User: The target is bacteriohemerythrin from Variovorax.

Target sequence: MGSATSTSAAFAWTDDLRLGWAPMDAIHEEFVELVRSLLSALPEEISEKLQAIRTHTEQHFAEEERWMDESGFPARSCHAEEHAAVLASMAGVTRKVAAGHVEAARDLARALIDWFPSHAGYLDSALAQWLCKQHLGGQPVVLRRSIAAPSQLTPETLGIQAC

Starting binder: SELEKVIKKAKKNVKDEDDIDEAFDEIEEYFKKNYDVDKKELEKYKKKYKKRFRKKLKKAKKSGDPKDEEEAYSNLRMFAYVVYFLDVFTN

Modelled complex:
């Protein structure tokens, strides 16, 4: 059974995942790379790589939820509940790996590959557009980074710019 | 993904409150068929998100606001992904 022609090893950062809010795009690119790394991990690497993506994801979701709270984003609850479920799954898989069931980590990586494009496209895209409208006064497009316009918004915008 | 197809079909089939039960049952059946899920936990999440769906749909009908309608329908997606990540990977 030859199923290697269209594998999850093709999960990679592409322009299709770019949402146009630079701090979020940066965090998402790191997330994609960590998922790829976990999927291809040797058995002895799994525990360390699982911890790395778990730590990143905790920070990643905390940042997005902070952006939602500070900007008054109206669709917070469904966004945050998916975040909480993903984090809980990482905790559960960590326990399974500690118990010797290292293949649970690869199953989680495959689930994240299935989940992330939909999450980003439906939920994070709406947040990115909301943030760009409030901070940059326009649509989230890549070329807006080259404008380098002075921020007329909050200190959070200046901090994001440093990212 | 196959789960996204099930969610899309379930959303399309909801026309009124009587259809809500069938939509959540369709997602529940997907998990029972494809995964070894804890039936008690599955029923708990189905009940939670179905109740929230009904509440939000009543609000959307009153307001006529498309954002309220989208919030109501998001409960199908949330049921599906909460079960996916919590039941499949933690049990």
């Amino acid at each position: 059974m030859g199923s290697a022609t269209s594998t999850s090893a093709a999960f990679a950062w592409t322009d299709d995942l770019r949402l146009g809010w630079a701090p979020m795009d940066a965090i998402h690119e790191e997330f994609v790379e960590l998922v790829r790394s976990l999927l291809s991990a040797l058995p002895e690497e799994i525990s360390e790589k699982l911890q790395a993506i778990r730590t990143h994801t905790e920070q990643h979701f905390a940042e997005e939820e902070r952006w939602m709270d500070e900007s008054g984003f109206p669709a917070r609850s469904c966004h945050a509940e998916e975040h909480a479920a993903v984090l809980a799954s990482m905790a559960g898989v960590t326990r399974k790996v500690a118990a010797g069931h290292v293949e649970a980590a690869r199953d989680l990586a495959r689930a994240l590959i299935d989940w992330f494009p939909s999450h980003a496209g439906y939920l994070d895209s709406a947040l990115a557009q909301w943030l760009c409208k409030q901070h940059l006064g326009g649509q989230p497009v890549v070329l807006r980074r080259s404008i380098a316009a002075p921020s007329q918004l909050t200190p959070e915008t200046l901090g994001i710019q440093a990212c | 993904s196959e789960l996204e197809k099930v969610i899309k079909k379930a959303k399309k089939n909801v026309k009124d409150e009587d259809d809500i039960d069938e939509a959540f049952d369709e997602i529940e059946e997907y998990f029972k068929k494809n995964y070894d899920v804890d039936k008690k936990e599955l029923e708990k999440y189905k009940k939670k998100y179905k109740k929230r769906f009904r509440k939000k749909l009543k609000k959307a009908k009153k307001s006529g606001d498309p954002k309220d309608e989208e919030e109501a329908y998001s409960n199908l997606r949330m049921f599906a992904y909460v079960v996916y990540f919590l039941d499949v990977f933690t049990n």

All structures and outcomes here are computed, and none rests on a binding measurement.

What happens on swapping the binder's arginine 52 to tyrosine, tyrosine 81 to methionine and threonine 90 to histidine?

Reply: Predicted affinity falls sharply, and no reliable complex emerges. In the starting binder, Arg52 forms a salt bridge with target Glu81, Tyr81 rests against target Trp115, and Thr90 grazes target Ala88, Ser89 and Gly92. Any of the swaps could be responsible.

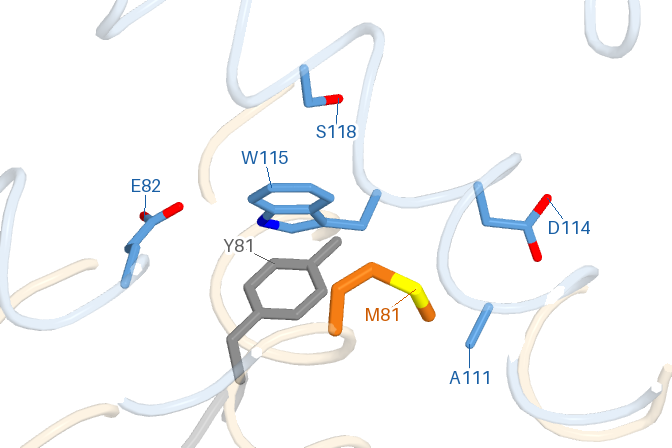
Tyrosine 81 to methionine near target Asp114 and Trp115, with the old side chain gray, the new one orange and target residues blue. Throughout, dashed lines are the polar contacts of just the one model drawn; the text counts only contacts that most of the models share.

User: And threonine 90 to asparagine alone?

Reply: It scores far below the starting design, with no dependable placement on the target. This position, at the end of the binder's fourth helix, faces small target residues that may leave little room for an amide.

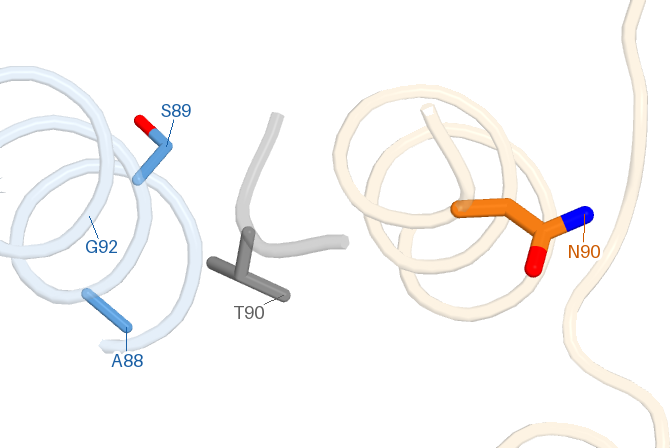
Threonine 90 to asparagine, overlaid on the earlier pose beside target Ala88, Ser89 and Gly92.

User: What about phenylalanine 85 to leucine?

Reply: The calculation strongly disfavors it and finds no convincing pose. The binder's Phe85, also on the fourth helix, nestles among target Ala85, Val86, Ser89, Ala111, Leu112 and Trp115. Leucine is hydrophobic too, but probably cannot fill this pocket as a broad, flat ring does.

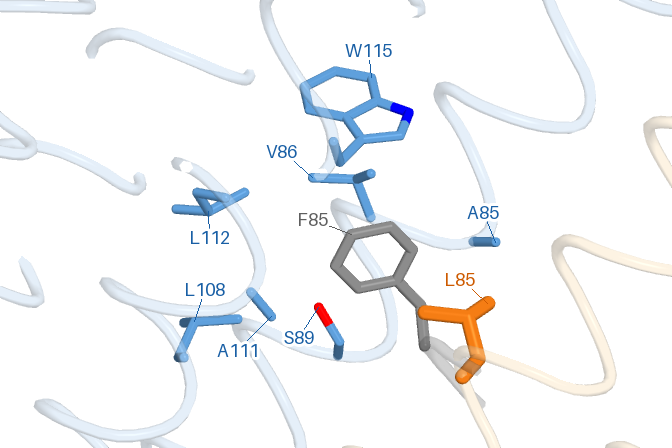
Phenylalanine 85 to leucine, overlaid on the earlier pose among target Val86, Leu112 and Trp115.

User: How does threonine 90 to alanine fare?

Reply: It is predicted to improve binding greatly and becomes the running best. Where threonine only brushed the surface, Ala90 sits against target Ala88 and makes a backbone hydrogen bond with target Arg95. The smaller side chain probably lets the helix end settle closer.

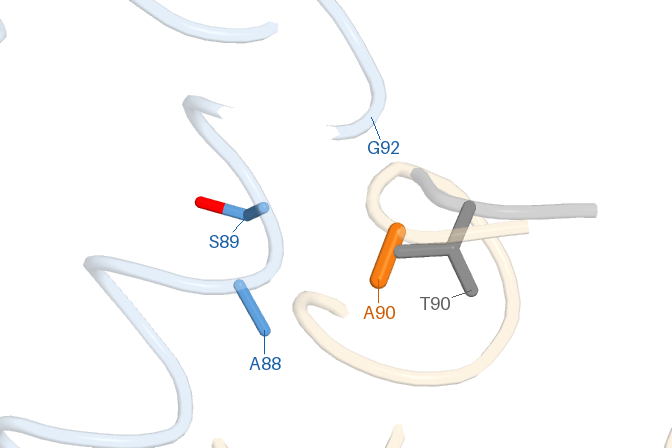
Threonine 90 to alanine beside target Ala88, Ser89 and Gly92.

User: Suppose we swap glutamate 4 to leucine, phenylalanine 85 to tyrosine and alanine 90 to methionine?

Reply: This design scores far below the running best and has no trustworthy pose. The binder's Glu4 only skimmed target Asp114. Tyr85 would bring a hydroxyl into a largely nonpolar pocket, and Met90 could crowd target Ala88, but the effects cannot be separated.

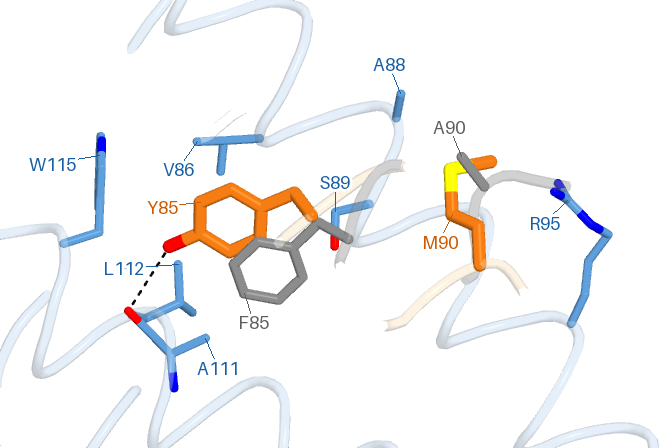
Phenylalanine 85 to tyrosine and alanine 90 to methionine, with target Val86, Ala88 and Trp115.

User: What about lysine 56 to alanine, aspartate 65 to asparagine and aspartate 68 to glutamate?

Reply: Predicted affinity rises, and all three carry into the new running best. None of the old residues touched the target consistently. Now the binder's loop residue Asn65 hydrogen-bonds to the backbone of target Glu156, Glu68 makes a backbone hydrogen bond with target Gln161, and Ala56 grazes that glutamine. Engaging the target's tail may help, though no swap is isolated.

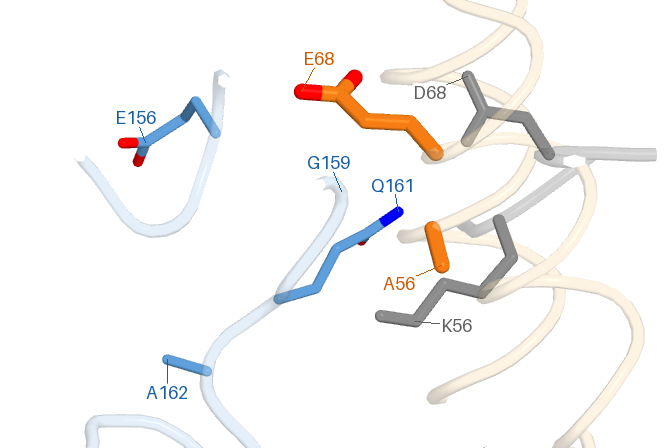
Aspartate 68 to glutamate and lysine 56 to alanine near target Glu156, Gly159 and Gln161.

User: And tyrosine 81 to glutamine?

Reply: The design is predicted to bind more weakly than the running best. Gln81 keeps tyrosine's hydrogen bond to the backbone of target Asp114 and its contact with target Trp115, but packs less broadly. The binder's Glu4 now lies near Asp114, where like charges may repel. Binder Arg77 also loses target Glu82 and Tyr122, and binder Glu68 its bond with target Gln161.

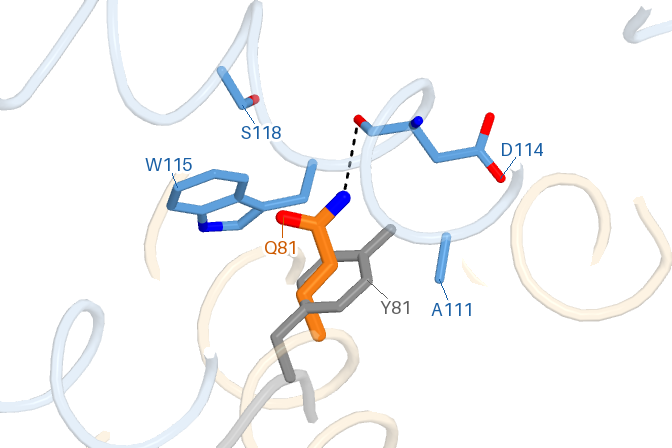
Tyrosine 81 to glutamine beside target Asp114, Trp115 and Ser118.

User: What comes of arginine 52 to lysine, arginine 77 to leucine and tyrosine 84 to phenylalanine?

Reply: Together they are predicted to impair binding severely, and the binder shifts position. Lys52 stays positive but loses the salt bridge with target Glu81. Leu77 still touches target Tyr122 but gives up arginine's salt bridge with target Glu82 and hydrogen bond to target Ser118. Phe84 keeps the contact with target Ala111, so the lost charge pairs seem the likelier cause.

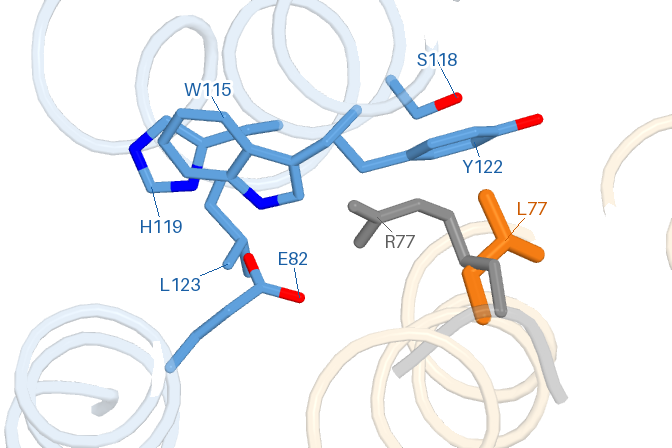
Arginine 77 to leucine near target Glu82, Ser118 and Tyr122.

User: How about lysine 48 to methionine, alanine 72 to glycine and phenylalanine 89 to valine?

Reply: Predicted affinity drops steeply. Met48 touches target Glu81 but cannot replace lysine's salt bridge. The binder's Phe89 spanned target Ser89, Val93, Asp107, Leu108 and Ala111, whereas valine keeps just Leu108 and the backbone bond with target Lys96. Gly72, like alanine, has no lasting target contact, but might loosen its helix. All three could contribute.

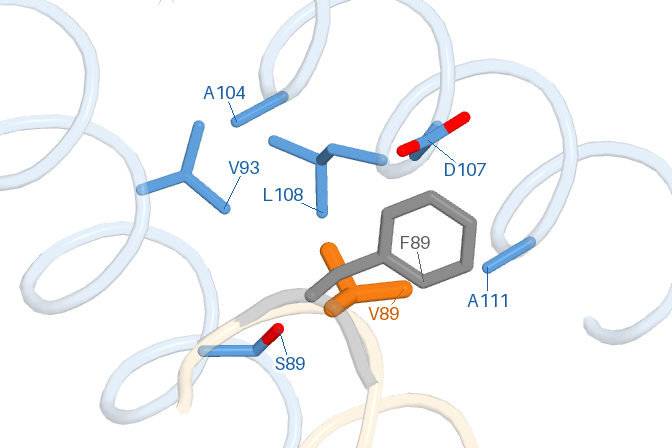
Phenylalanine 89 to valine near target Val93, Leu108 and Ala111, with the old binder overlaid on the new pose.

User: And phenylalanine 85 to methionine?

Reply: It scores far below the running best, with no credible complex. Methionine's flexible chain apparently replaces the ring no better than leucine does in the pocket by target Leu112 and Trp115.

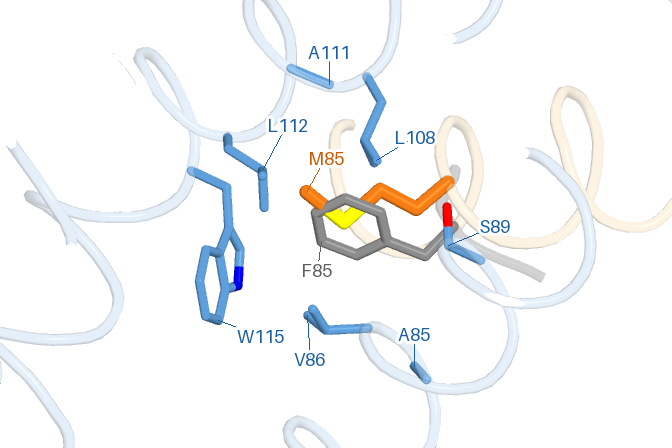
Phenylalanine 85 to methionine among target Val86, Leu108, Leu112 and Trp115.

User: What about glutamate 4 to leucine, tyrosine 81 to glutamine and valine 82 to threonine?

Reply: This design is predicted to bind more tightly and becomes the running best. Leu4, on the binder's first helix, packs against target Asp114, which glutamate only skimmed. Gln81 retains target Trp115 but loses Asp114, and Thr82, like valine, grazes target Ala85. Binder Tyr49 and Arg77 each lose a hydrogen bond. Since Gln81 alone is disfavored, its partners apparently compensate, perhaps because Leu4 removes the repulsion with Asp114.

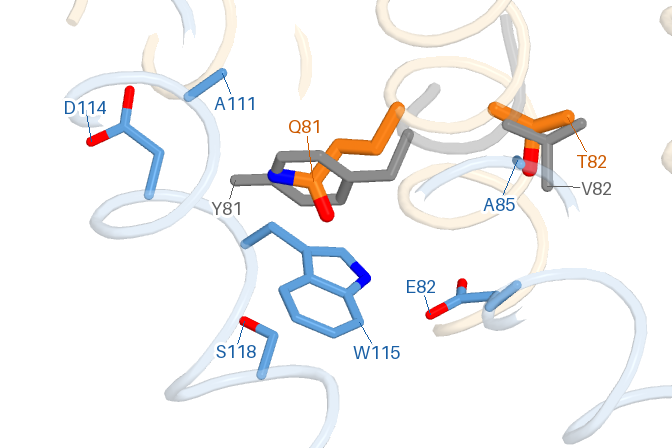
Tyrosine 81 to glutamine and valine 82 to threonine near target Ala85, Asp114 and Trp115.

User: What happens with leucine 4 to histidine, tyrosine 49 to lysine and glutamate 71 to isoleucine?

Reply: The calculation heavily disfavors them. His4 barely reaches target Asp114, where leucine packed. Yet Lys49 turns a faint contact with target Glu81 into a salt bridge, and Ile71 packs against target Tyr122 and Gly159, where glutamate only brushed the tail region. These contacts do not explain so large a fall.

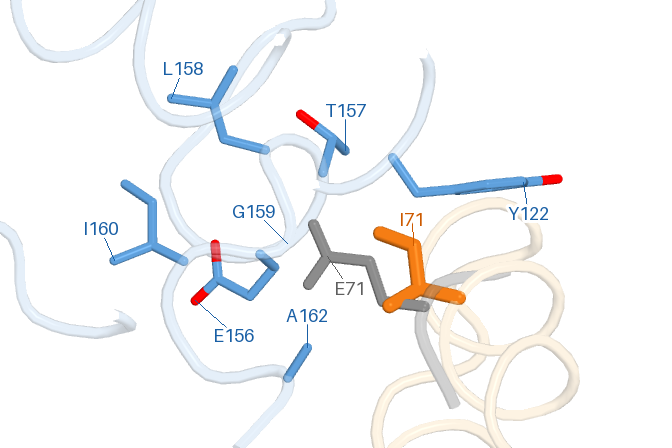
Glutamate 71 to isoleucine near target Tyr122 and Gly159.

User: And glutamate 68 to asparagine, glutamate 71 to isoleucine and methionine 78 to tyrosine?

Reply: Predicted affinity falls a long way. The shorter Asn68 loses glutamate's packing on target Gly159 and Gln161 and the backbone bond, while Ile71 now leans on Gln161. Tyr78 touches target Glu82 as methionine did, and binder Phe85 loses target Ala111. A looser hold on the tail may matter, but no single cause is established.

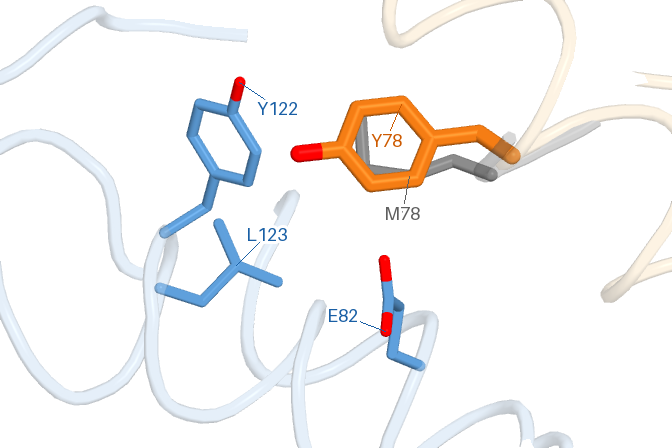
Methionine 78 to tyrosine near target Glu82, Tyr122 and Leu123.

User: What about alanine 90 to isoleucine?

Reply: It is predicted to impair binding greatly. Ile90 still touches target Ala88, but the backbone bond with target Arg95 disappears. Binder Asn91 also loses its bond with target Lys96, and binder Phe85 its contact with target Leu108. The branched side chain probably props the helix end away.

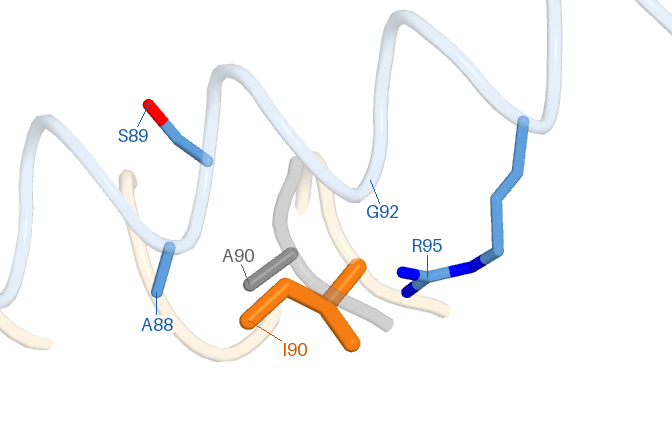
Alanine 90 to isoleucine beside target Ala88, Gly92 and Arg95.

User: How do serine 1 to asparagine, glutamate 70 to valine and arginine 77 to asparagine fare?

Reply: They score far below the running best, leaving the pose uncertain. The binder's Ser1 hydrogen-bonded to target Asp114, Glu70 lay against target Tyr122, and Arg77 paired with target Glu82. Neutral asparagine cannot form that salt bridge, though the other swaps may matter too.

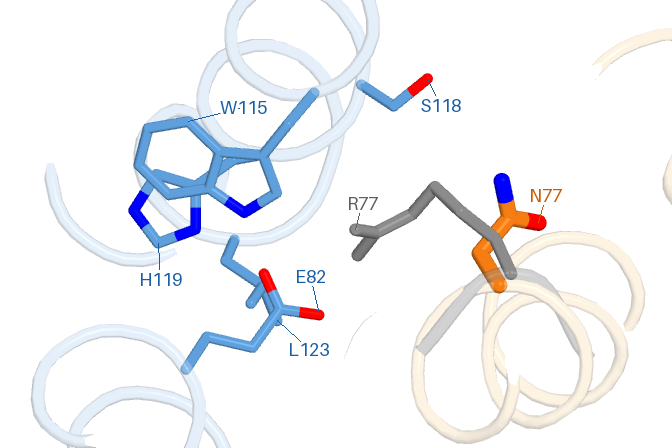
Arginine 77 to asparagine, overlaid on the earlier pose near target Glu82 and Ser118.

User: And arginine 77 to threonine, phenylalanine 85 to methionine and leucine 86 to threonine?

Reply: The design is predicted to bind far more weakly, with no reliable pose. It removes the charge facing target Glu82, the ring beside target Trp115 and the leucine covering target Ala85. Met85 is strongly disfavored alone, so the threonines' share is unknown.

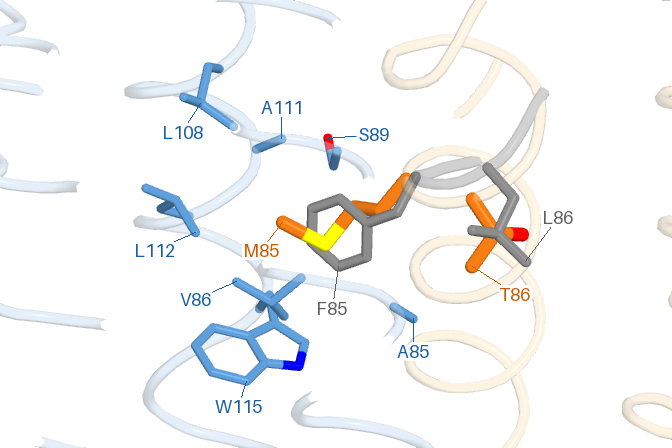
Phenylalanine 85 to methionine and leucine 86 to threonine near target Ala85, Val86 and Trp115.

User: Which design is best overall?

Reply: The one carrying Leu4, Ala56, Asn65, Glu68, Gln81, Thr82 and Ala90. It scores far above the start, with a confidently predicted interface.

Its sequence is: SELLKVIKKAKKNVKDEDDIDEAFDEIEEYFKKNYDVDKKELEKYKKKYKKRFRKALKKAKKSGNPKEEEEAYSNLRMFAQTVYFLDVFAN

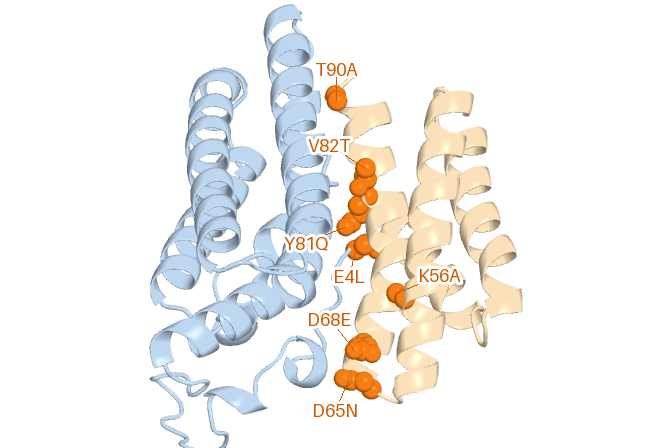
The whole final complex, with the target pale blue, the binder pale orange and side chains changed from the start as orange spheres.

User: What does this target want from a binder?

Reply: The predictions favor an interface built around the binder's fourth helix. Single swaps give the clearest evidence: phenylalanine at binder position 85, in the pocket by target Leu112 and Trp115, and small alanine at 90, against target Ala88.

Grouped swaps suggest, less firmly, keeping binder Phe89 over target Val93 and Leu108, and positive Lys48, Arg52 and Arg77 facing target Glu81 and Glu82. They also favor binder Asn65 and Glu68 along the target's tail, and uncharged Leu4 beside target Asp114.

The predictions argue against leucine or methionine at binder position 85, asparagine or isoleucine at 90, and glutamine at 81 without its accompanying swaps.